The target is a DUF433 domain-containing protein from Salinibacter ruber: MVNDFIEVTPEKLGGTPVFRGTRIPVRVLFDYLEESYTVDAFLEQYEIDPNLVHGFIEALRDSFTTDRKAEV

The starting design is an 82-residue minibinder: MKELLKRPLSEEEIKALLRELAENHEALFKLAGALMFEDGEWNPKGESKAAKIFLLVEEFADSNPENIEEYARRLREILEEN

Co-folded model of the target and the binder:
């Protein structure tokens, strides 16, 4: 699940999601993606366990797939 | 969540969606996942849309709630991109 790879800090309405064990907001990953950078480029810039970032992305994929299987 | 993406939303529906996404990270992540992946495969067009929505929602959550009209307009524009 997504919560295995991120944690939410109480900094604003709804909290700020960061990669677990870090202070790096998930938003920064999306900044990179919006600017057409790769996940690899993000990982080169920040000291984050690549398994956390890839696991987060896989959890997003699994969340969608799991919903389909559960309904069918 | 995918049902919200299949039809035009009213202004009130867009505002309600924006508030929910700002207050509920699980809902935001589910929307992002639904856009980023199509049948389990990475979707570049959906990636851009998901990134824009994530950033917009974070910006709204950090702003004054009175700004909802502008943010709702921007959210609708992103959702209706091809």
């Amino acid at each position: 699940m997504v919560n295995d790879f991120i944690e939410v800090t109480p900094e604003k309405l709804g909290g700020t999601p960061v990669f677990r064990g870090t202070r790096i907001p998930v938003r920064v990953l999306f900044d990179y993606l919006e600017e057409s950078y790769t996940v690899d480029a993000f990982l080169e810039q920040y000291e984050i366990d690549p398994n956390l970032v890839h696991g987060f992305i896989e959890a997003l994929r699994d969340s969608f797939t799991t919903d389909r299987k559960a309904e069918v | 969540m995918k049902e919200l993406l299949k039809r035009p939303l009213s202004e009130e529906e867009i505002k309600a969606l924006l508030r929910e996404l700002a207050e509920n990270h699980e809902a935001l992540f589910k929307l992002a996942g639904a856009l980023m992946f199509e049948d389990g495969e990475w979707n570049p067009k959906g990636e851009s849309k998901a990134a824009k929505i994530f950033l917009l929602v974070e910006e709204f959550a950090d702003s004054n709630p009175e700004n909802i009209e502008e943010y709702a307009r921007r959210l609708r524009e992103i959702l209706e991109e091809n």

Binder helix 3 and the loop after it cover a hydrophobic patch of the target that includes Val2, Ile6, Pro17, Phe56, Leu60 and Phe64. Binder helix 4 lies along a target helix where Phe30 and Leu33 sit among the charged Arg27, Asp31 and Glu34.

All structures and effects on binding are computed, not measured, and reflect how a structure prediction model rates the interface. Each mutant is made from and compared with the template, the best design so far, beginning with the starting design. Swaps always name binder residues.

The first mutant combines E47D and L55Q in helix 4. Glu47 rests on target Leu33, and Leu55 on target Arg27, Phe30, Asp31 and Glu34. By the model, the mutant is less likely to bind. It has no reliable pose. A polar glutamine may suit target Phe30 poorly, but the two swaps cannot be separated.

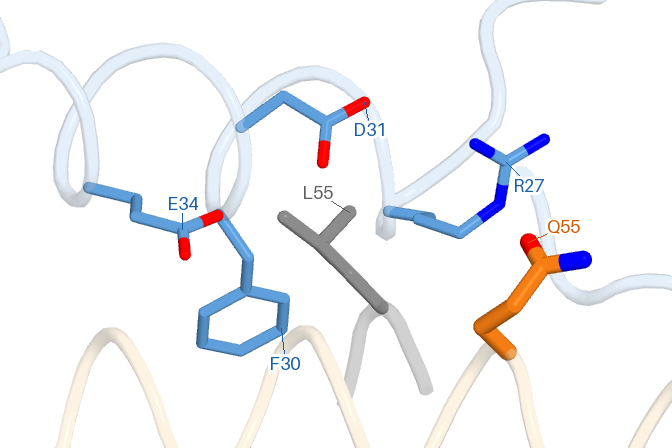
L55Q beside target Arg27, Phe30, Asp31 and Glu34, with the old side chain gray, the new one orange and target residues blue. Throughout, dashed lines are the polar contacts of just the one model drawn; the discussion ignores those that don't recur across predictions.

A50F replaces a helix 4 alanine that has no consistent contact with the target. The model finds this mutant far less likely to bind and cannot place it with confidence. There may be no room for a ring here without disturbing the binder's fold or its fit.

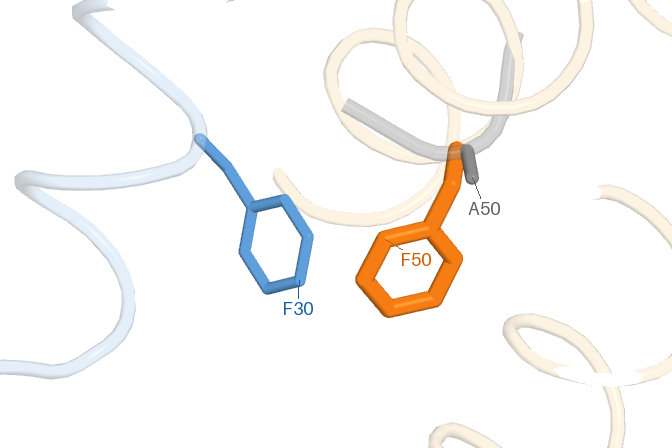
A50F with target Phe30.

S48R and F54Y come together in helix 4. Ser48 has no regular partner, while Phe54 lies against target Val26, Arg27 and Phe30. The pair is far more likely to bind, by the model, and becomes the template. Arg48 leans on target Glu34 and hydrogen-bonds to its backbone, Tyr54 keeps the old ring's contacts, and binder Glu58 gains a salt bridge to target Arg27. These polar links probably secure the helix on both sides of its hydrophobic contacts, though neither swap can be credited alone.

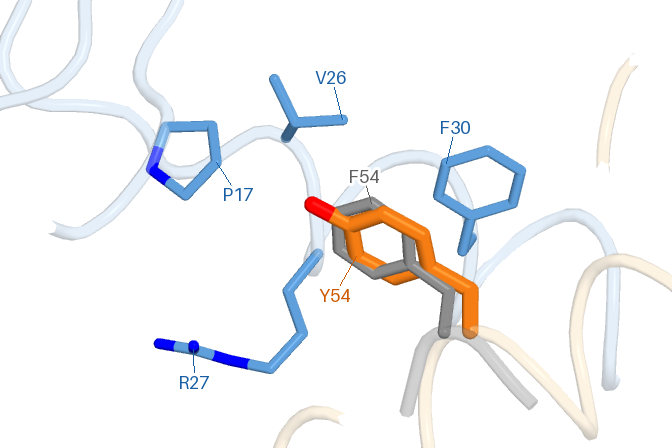
F54Y among target Pro17, Val26, Arg27 and Phe30.

Further along helix 4, D62W changes an aspartate with no lasting target contact. The predicted chance of binding is about the same, so the template stays. Trp62 only grazes target Leu13, and binder Glu58 adds a hydrogen bond to target Thr16. The position seems too peripheral to bury a large ring.

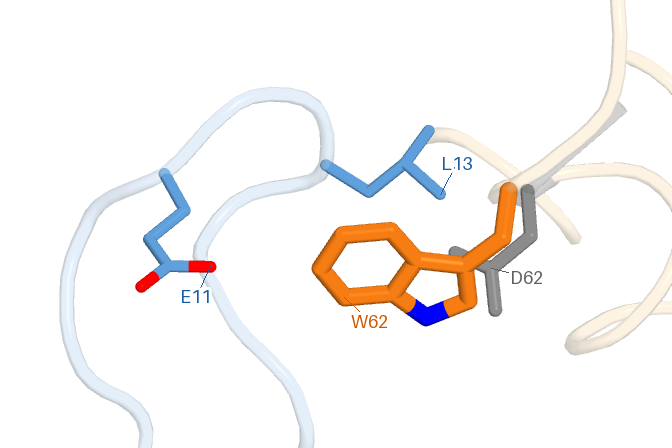
D62W near target Glu11 and Leu13.

The next mutant carries M36E and L55M. Met36, in helix 3, touches target Leu60, and Leu55 covers target Phe30 and its charged neighbors. Binding becomes much less likely in the model, and no dependable pose emerges. Burying a carboxylate against leucine would be costly, although the flexible methionine at 55 may also contribute.

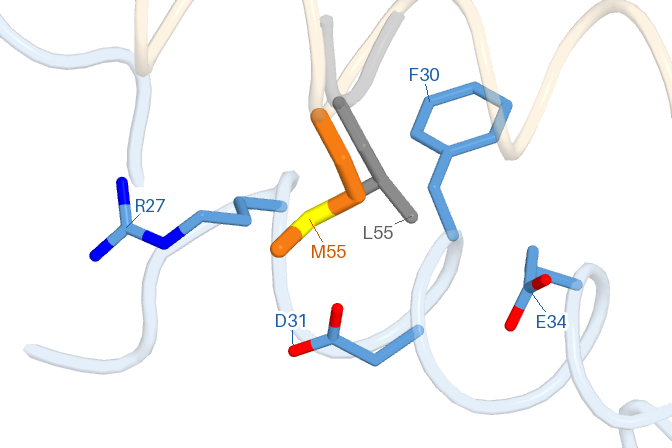
L55M overlaid on the template's pose, with target Arg27, Phe30, Asp31 and Glu34.

A51R changes a helix 4 alanine that sits against target Phe30, Leu33 and Glu34. The model rates the mutant far less likely to bind. The binder docks differently, with Arg51 on target Phe64 and hydrogen-bonded to the backbone of target Ser63. The original arrangement probably has no space for a long, charged side chain.

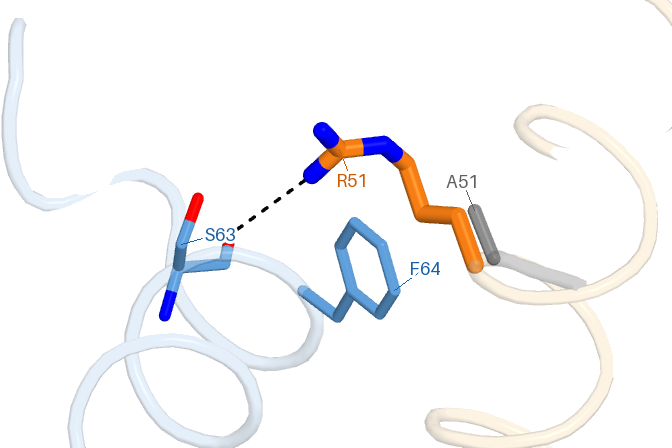
A51R with target Ser63 and Phe64, the old binder overlaid on the mutant's pose.

F29G and M36A both fall in helix 3. Phe29 contacts target Val2, Ile6, Pro17, Phe56 and Leu60, and Met36 shares that leucine. This mutant is much less likely to bind, according to the model, and its placement is uncertain. Lost hydrophobic packing is the likely cause, and glycine may also loosen the helix, but each swap's share is unknown.

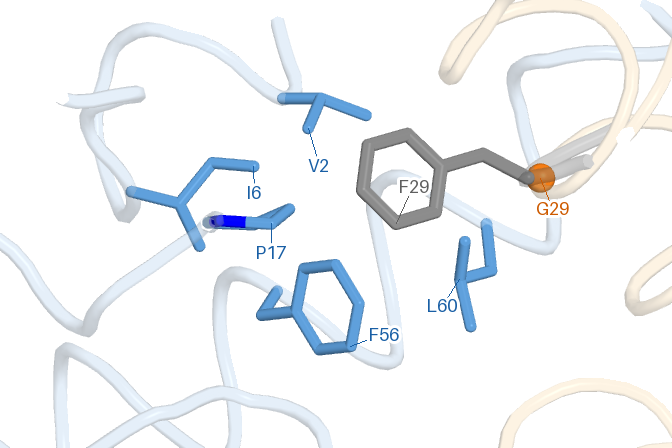
F29G overlaid on the template's pose, with target Val2, Ile6, Pro17, Phe56 and Leu60.

K30R alters a helix 3 lysine that brushes target Ser63. The model sees no real change in the likelihood of binding, and the swap is not kept. Arg30 makes the same light contact, as might be expected of a similar cation at the rim.

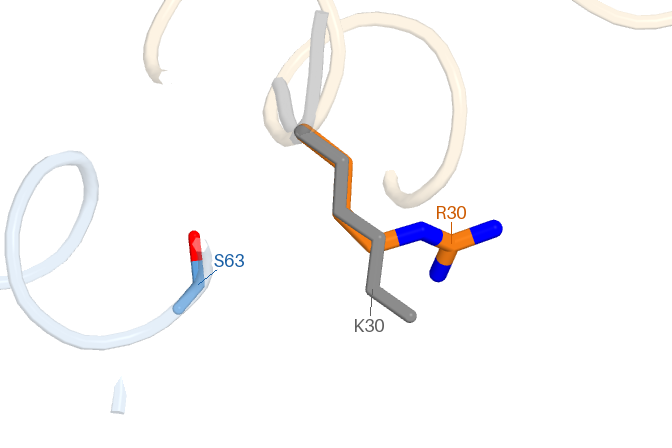
K30R beside target Ser63.

Y54V is paired with A61M in helix 4. Tyr54 meets target Val26, Arg27 and Phe30, whereas Ala61 has no stable contact. The result is less likely to bind, by the model. Val54 retains only target Phe30, and Met61 skims target Leu13, Gly14 and Gly15. Binder Phe29 trades target Val2 for Val26 and Phe30, and binder Arg48 stops packing against target Glu34. The missing ring may leave a gap that shifts the interface, though Met61 could play a part.

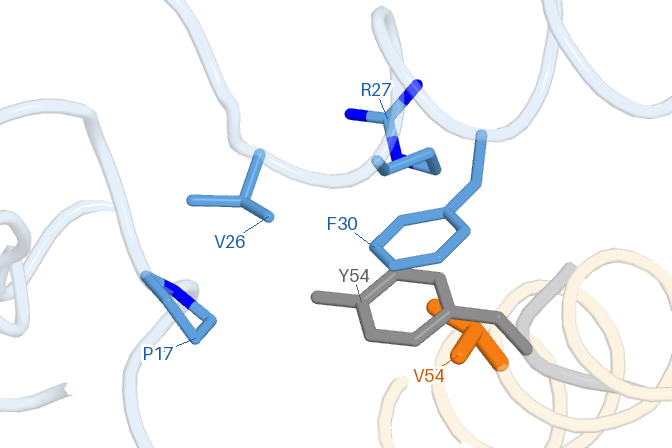
Y54V with target Pro17, Val26, Arg27 and Phe30.

A61K changes that same noncontacting alanine alone. Predicted binding is about as likely as before, and the template stands. Lys61 finds no steady partner either, which may explain the tolerance. Elsewhere, binder Glu58 hydrogen-bonds to target Thr16 and binder Lys2 nears the like charge of target Arg68. Binder His25 loses its hydrogen bond to target Gly15, and binder Arg48 its packing on target Glu34.

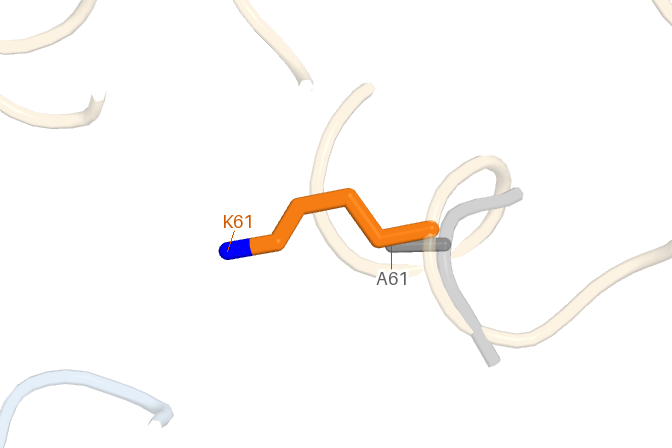
A61K, with no target residue close enough to draw.

L55R and D62E change the leucine over target Arg27, Phe30, Asp31 and Glu34, and the aspartate that lacks a partner. The model judges this mutant less likely to bind. Arg55 forms a salt bridge with target Glu34, while Glu62 stays unengaged. Binder Ala32 picks up target Phe30, but binder Arg48 and Ala51 lose packing on target Glu34 and Leu33, respectively. A salt bridge apparently does not repay the leucine's broad contact.

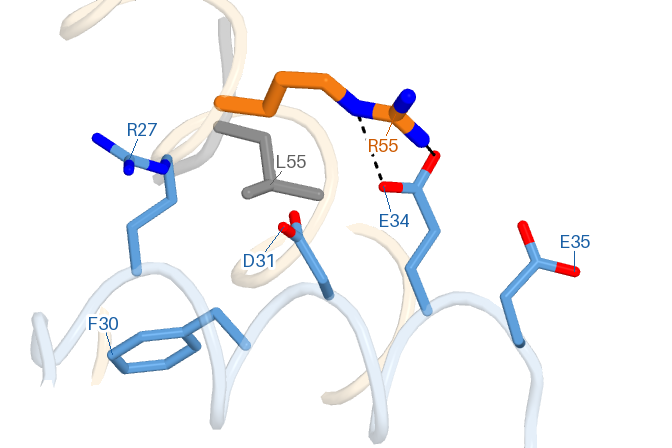
L55R among target Arg27, Phe30, Asp31, Glu34 and Glu35.

E47F and A61W put aromatics in place of Glu47, which touches target Leu33, and Ala61, which has no regular contact. By the model, binding is far less likely. Phe47 still meets target Leu33, Trp61 grazes target Leu13, Gly15 and Pro17, and binder Lys52 reaches target Glu34. These contacts do not explain the drop.

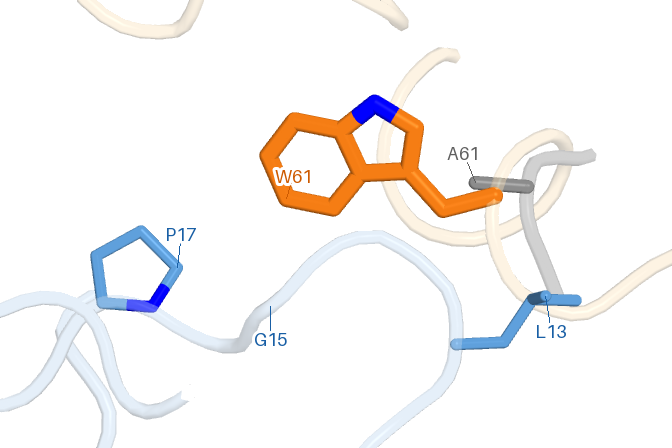
A61W near target Leu13, Gly15 and Pro17.

L55A is a single swap of the leucine lying on target Arg27, Phe30, Asp31 and Glu34. It leaves the design far less likely to bind in the model. Ala55 barely reaches target Arg27, binder Arg48 loses its hydrogen bond to target Glu34, and binder Ala51 comes off target Leu33. Leucine's bulk appears both to fill this spot and to keep neighboring contacts seated.

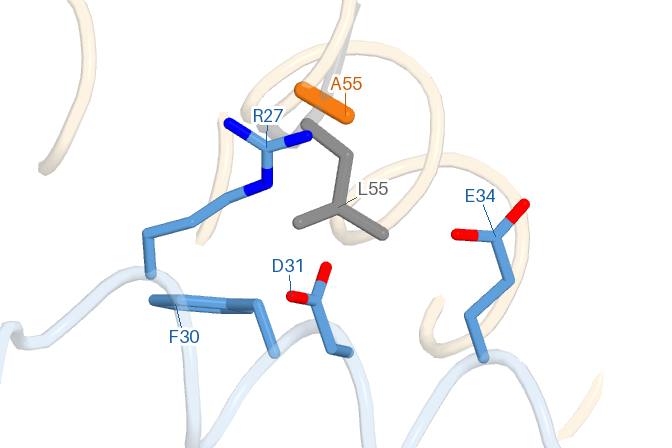
L55A with target Arg27, Phe30, Asp31 and Glu34.

E47A replaces the glutamate resting on target Leu33. The model finds this mutant more likely to bind, and it becomes the template. Ala47 only brushes that leucine, and Trp42 of the binder's loop now packs against it. Binder Phe37 loses target Leu60, and binder Tyr54 loses target Val26. A small, uncharged residue may give the tryptophan access to a hydrophobic partner.

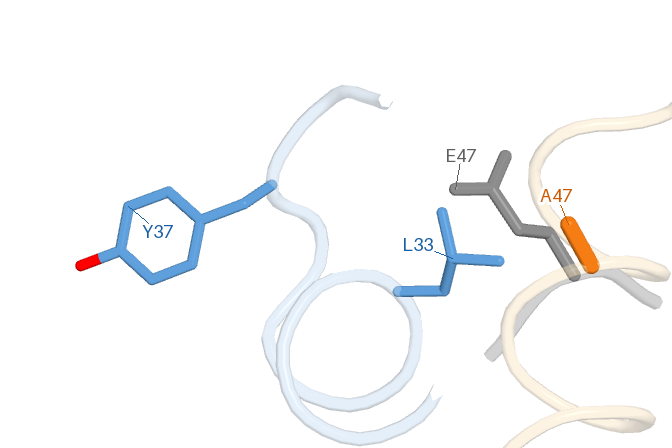
E47A beside target Leu33 and Tyr37.

F29Y adds a hydroxyl to the helix 3 ring that contacts target Val2, Ile6, Pro17, Phe56 and Leu60. The modelled likelihood of binding hardly moves, and the template is unchanged. Tyr29 keeps all these partners except Pro17, which binder His25 also loses. The patch seems to accept either ring.

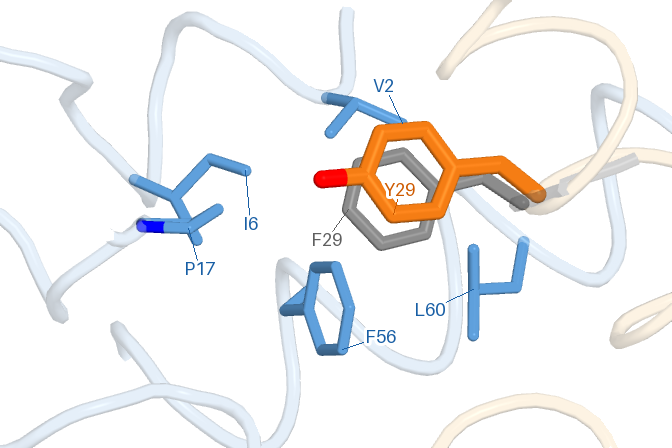
F29Y among target Val2, Ile6, Pro17, Phe56 and Leu60.

A47V comes with Y54M. Ala47 lightly touches target Leu33, and Tyr54 lies on target Arg27 and Phe30. Together they make binding much less likely, by the model. Val47 packs against target Leu33, and Met54 holds only target Phe30, which gains binder Met36 but loses binder Leu55. Losing the ring over the arginine or crowding position 47 could each be responsible.

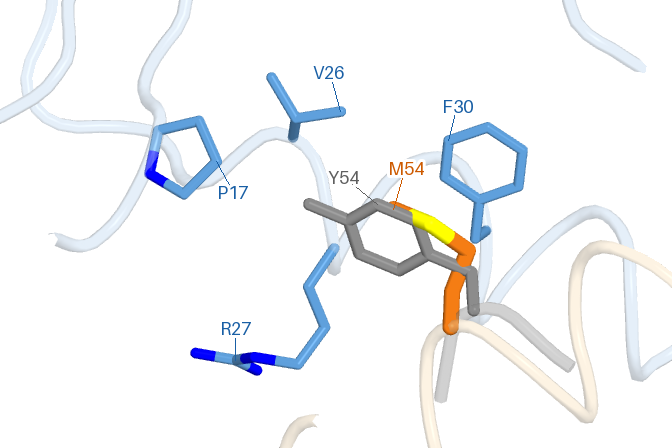
Y54M with target Pro17, Val26, Arg27 and Phe30.

D62E, now alone, lengthens the unpartnered aspartate in helix 4. The model rates it about as likely to bind as the template, and it is not carried forward. Glu62 just reaches target Arg27. This suggests that L55R caused the decline when the two were paired, although the template has since changed.

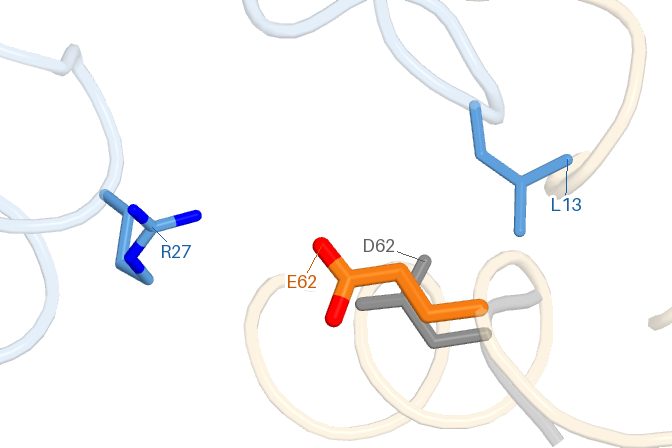
D62E near target Leu13 and Arg27.

A47K and Y54F change the alanine next to target Leu33 and the tyrosine on target Arg27 and Phe30. The mutant is far less likely to bind, the model predicts. Lys47 lies on target Leu33, and Phe54 contacts target Val26, Arg27 and Phe30. Binder Trp42 loses target Leu33, and binder Phe37 loses target Ile57. Lysine may displace the tryptophan, but the missing hydroxyl could matter too.

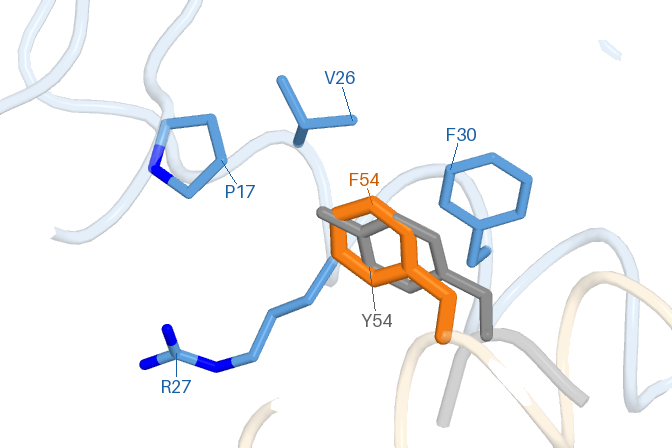
Y54F with target Pro17, Val26, Arg27 and Phe30.

The best design carries E47A, S48R and F54Y: MKELLKRPLSEEEIKALLRELAENHEALFKLAGALMFEDGEWNPKGARKAAKIYLLVEEFADSNPENIEEYARRLREILEEN

By the model, it is far more likely to bind than the starting design, and its interface is predicted with confidence.

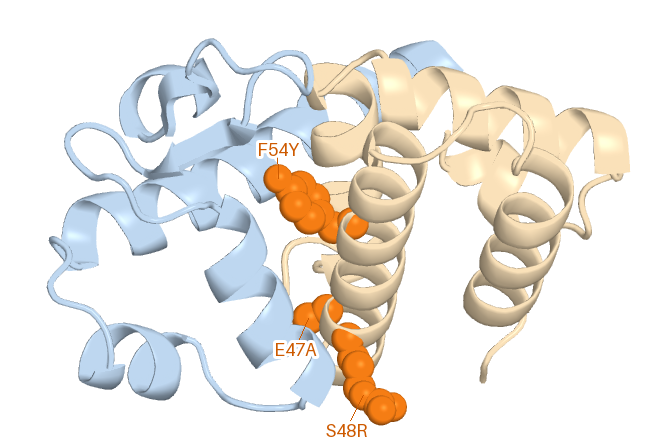
The final complex, with the target pale blue, the binder pale orange and the side chains from E47A, S48R and F54Y as orange spheres.

The predictions favor a binder with a hydrophobic center and polar links at its edges. In helix 3, that means phenylalanine or tyrosine at 29 for the patch around target Phe56, and probably a nonpolar residue at 36 against target Leu60. In helix 4, they favor a small residue at 51 and leucine at 55 over target Phe30, and alanine at 47, where binder Trp42 can then reach target Leu33. Arginine at 48 and tyrosine at 54 are favored as a pair, engaging target Glu34 and Arg27 alongside the salt bridge from binder Glu58.

Binder positions 30, 61 and 62 offer no predicted gain from the single swaps tried. The predictions argue against bulk at 50 or 51 and against a small or polar residue at 55. On the less direct evidence of paired swaps, they also disfavor removing the rings at 29 and 54 or placing a charge at 36.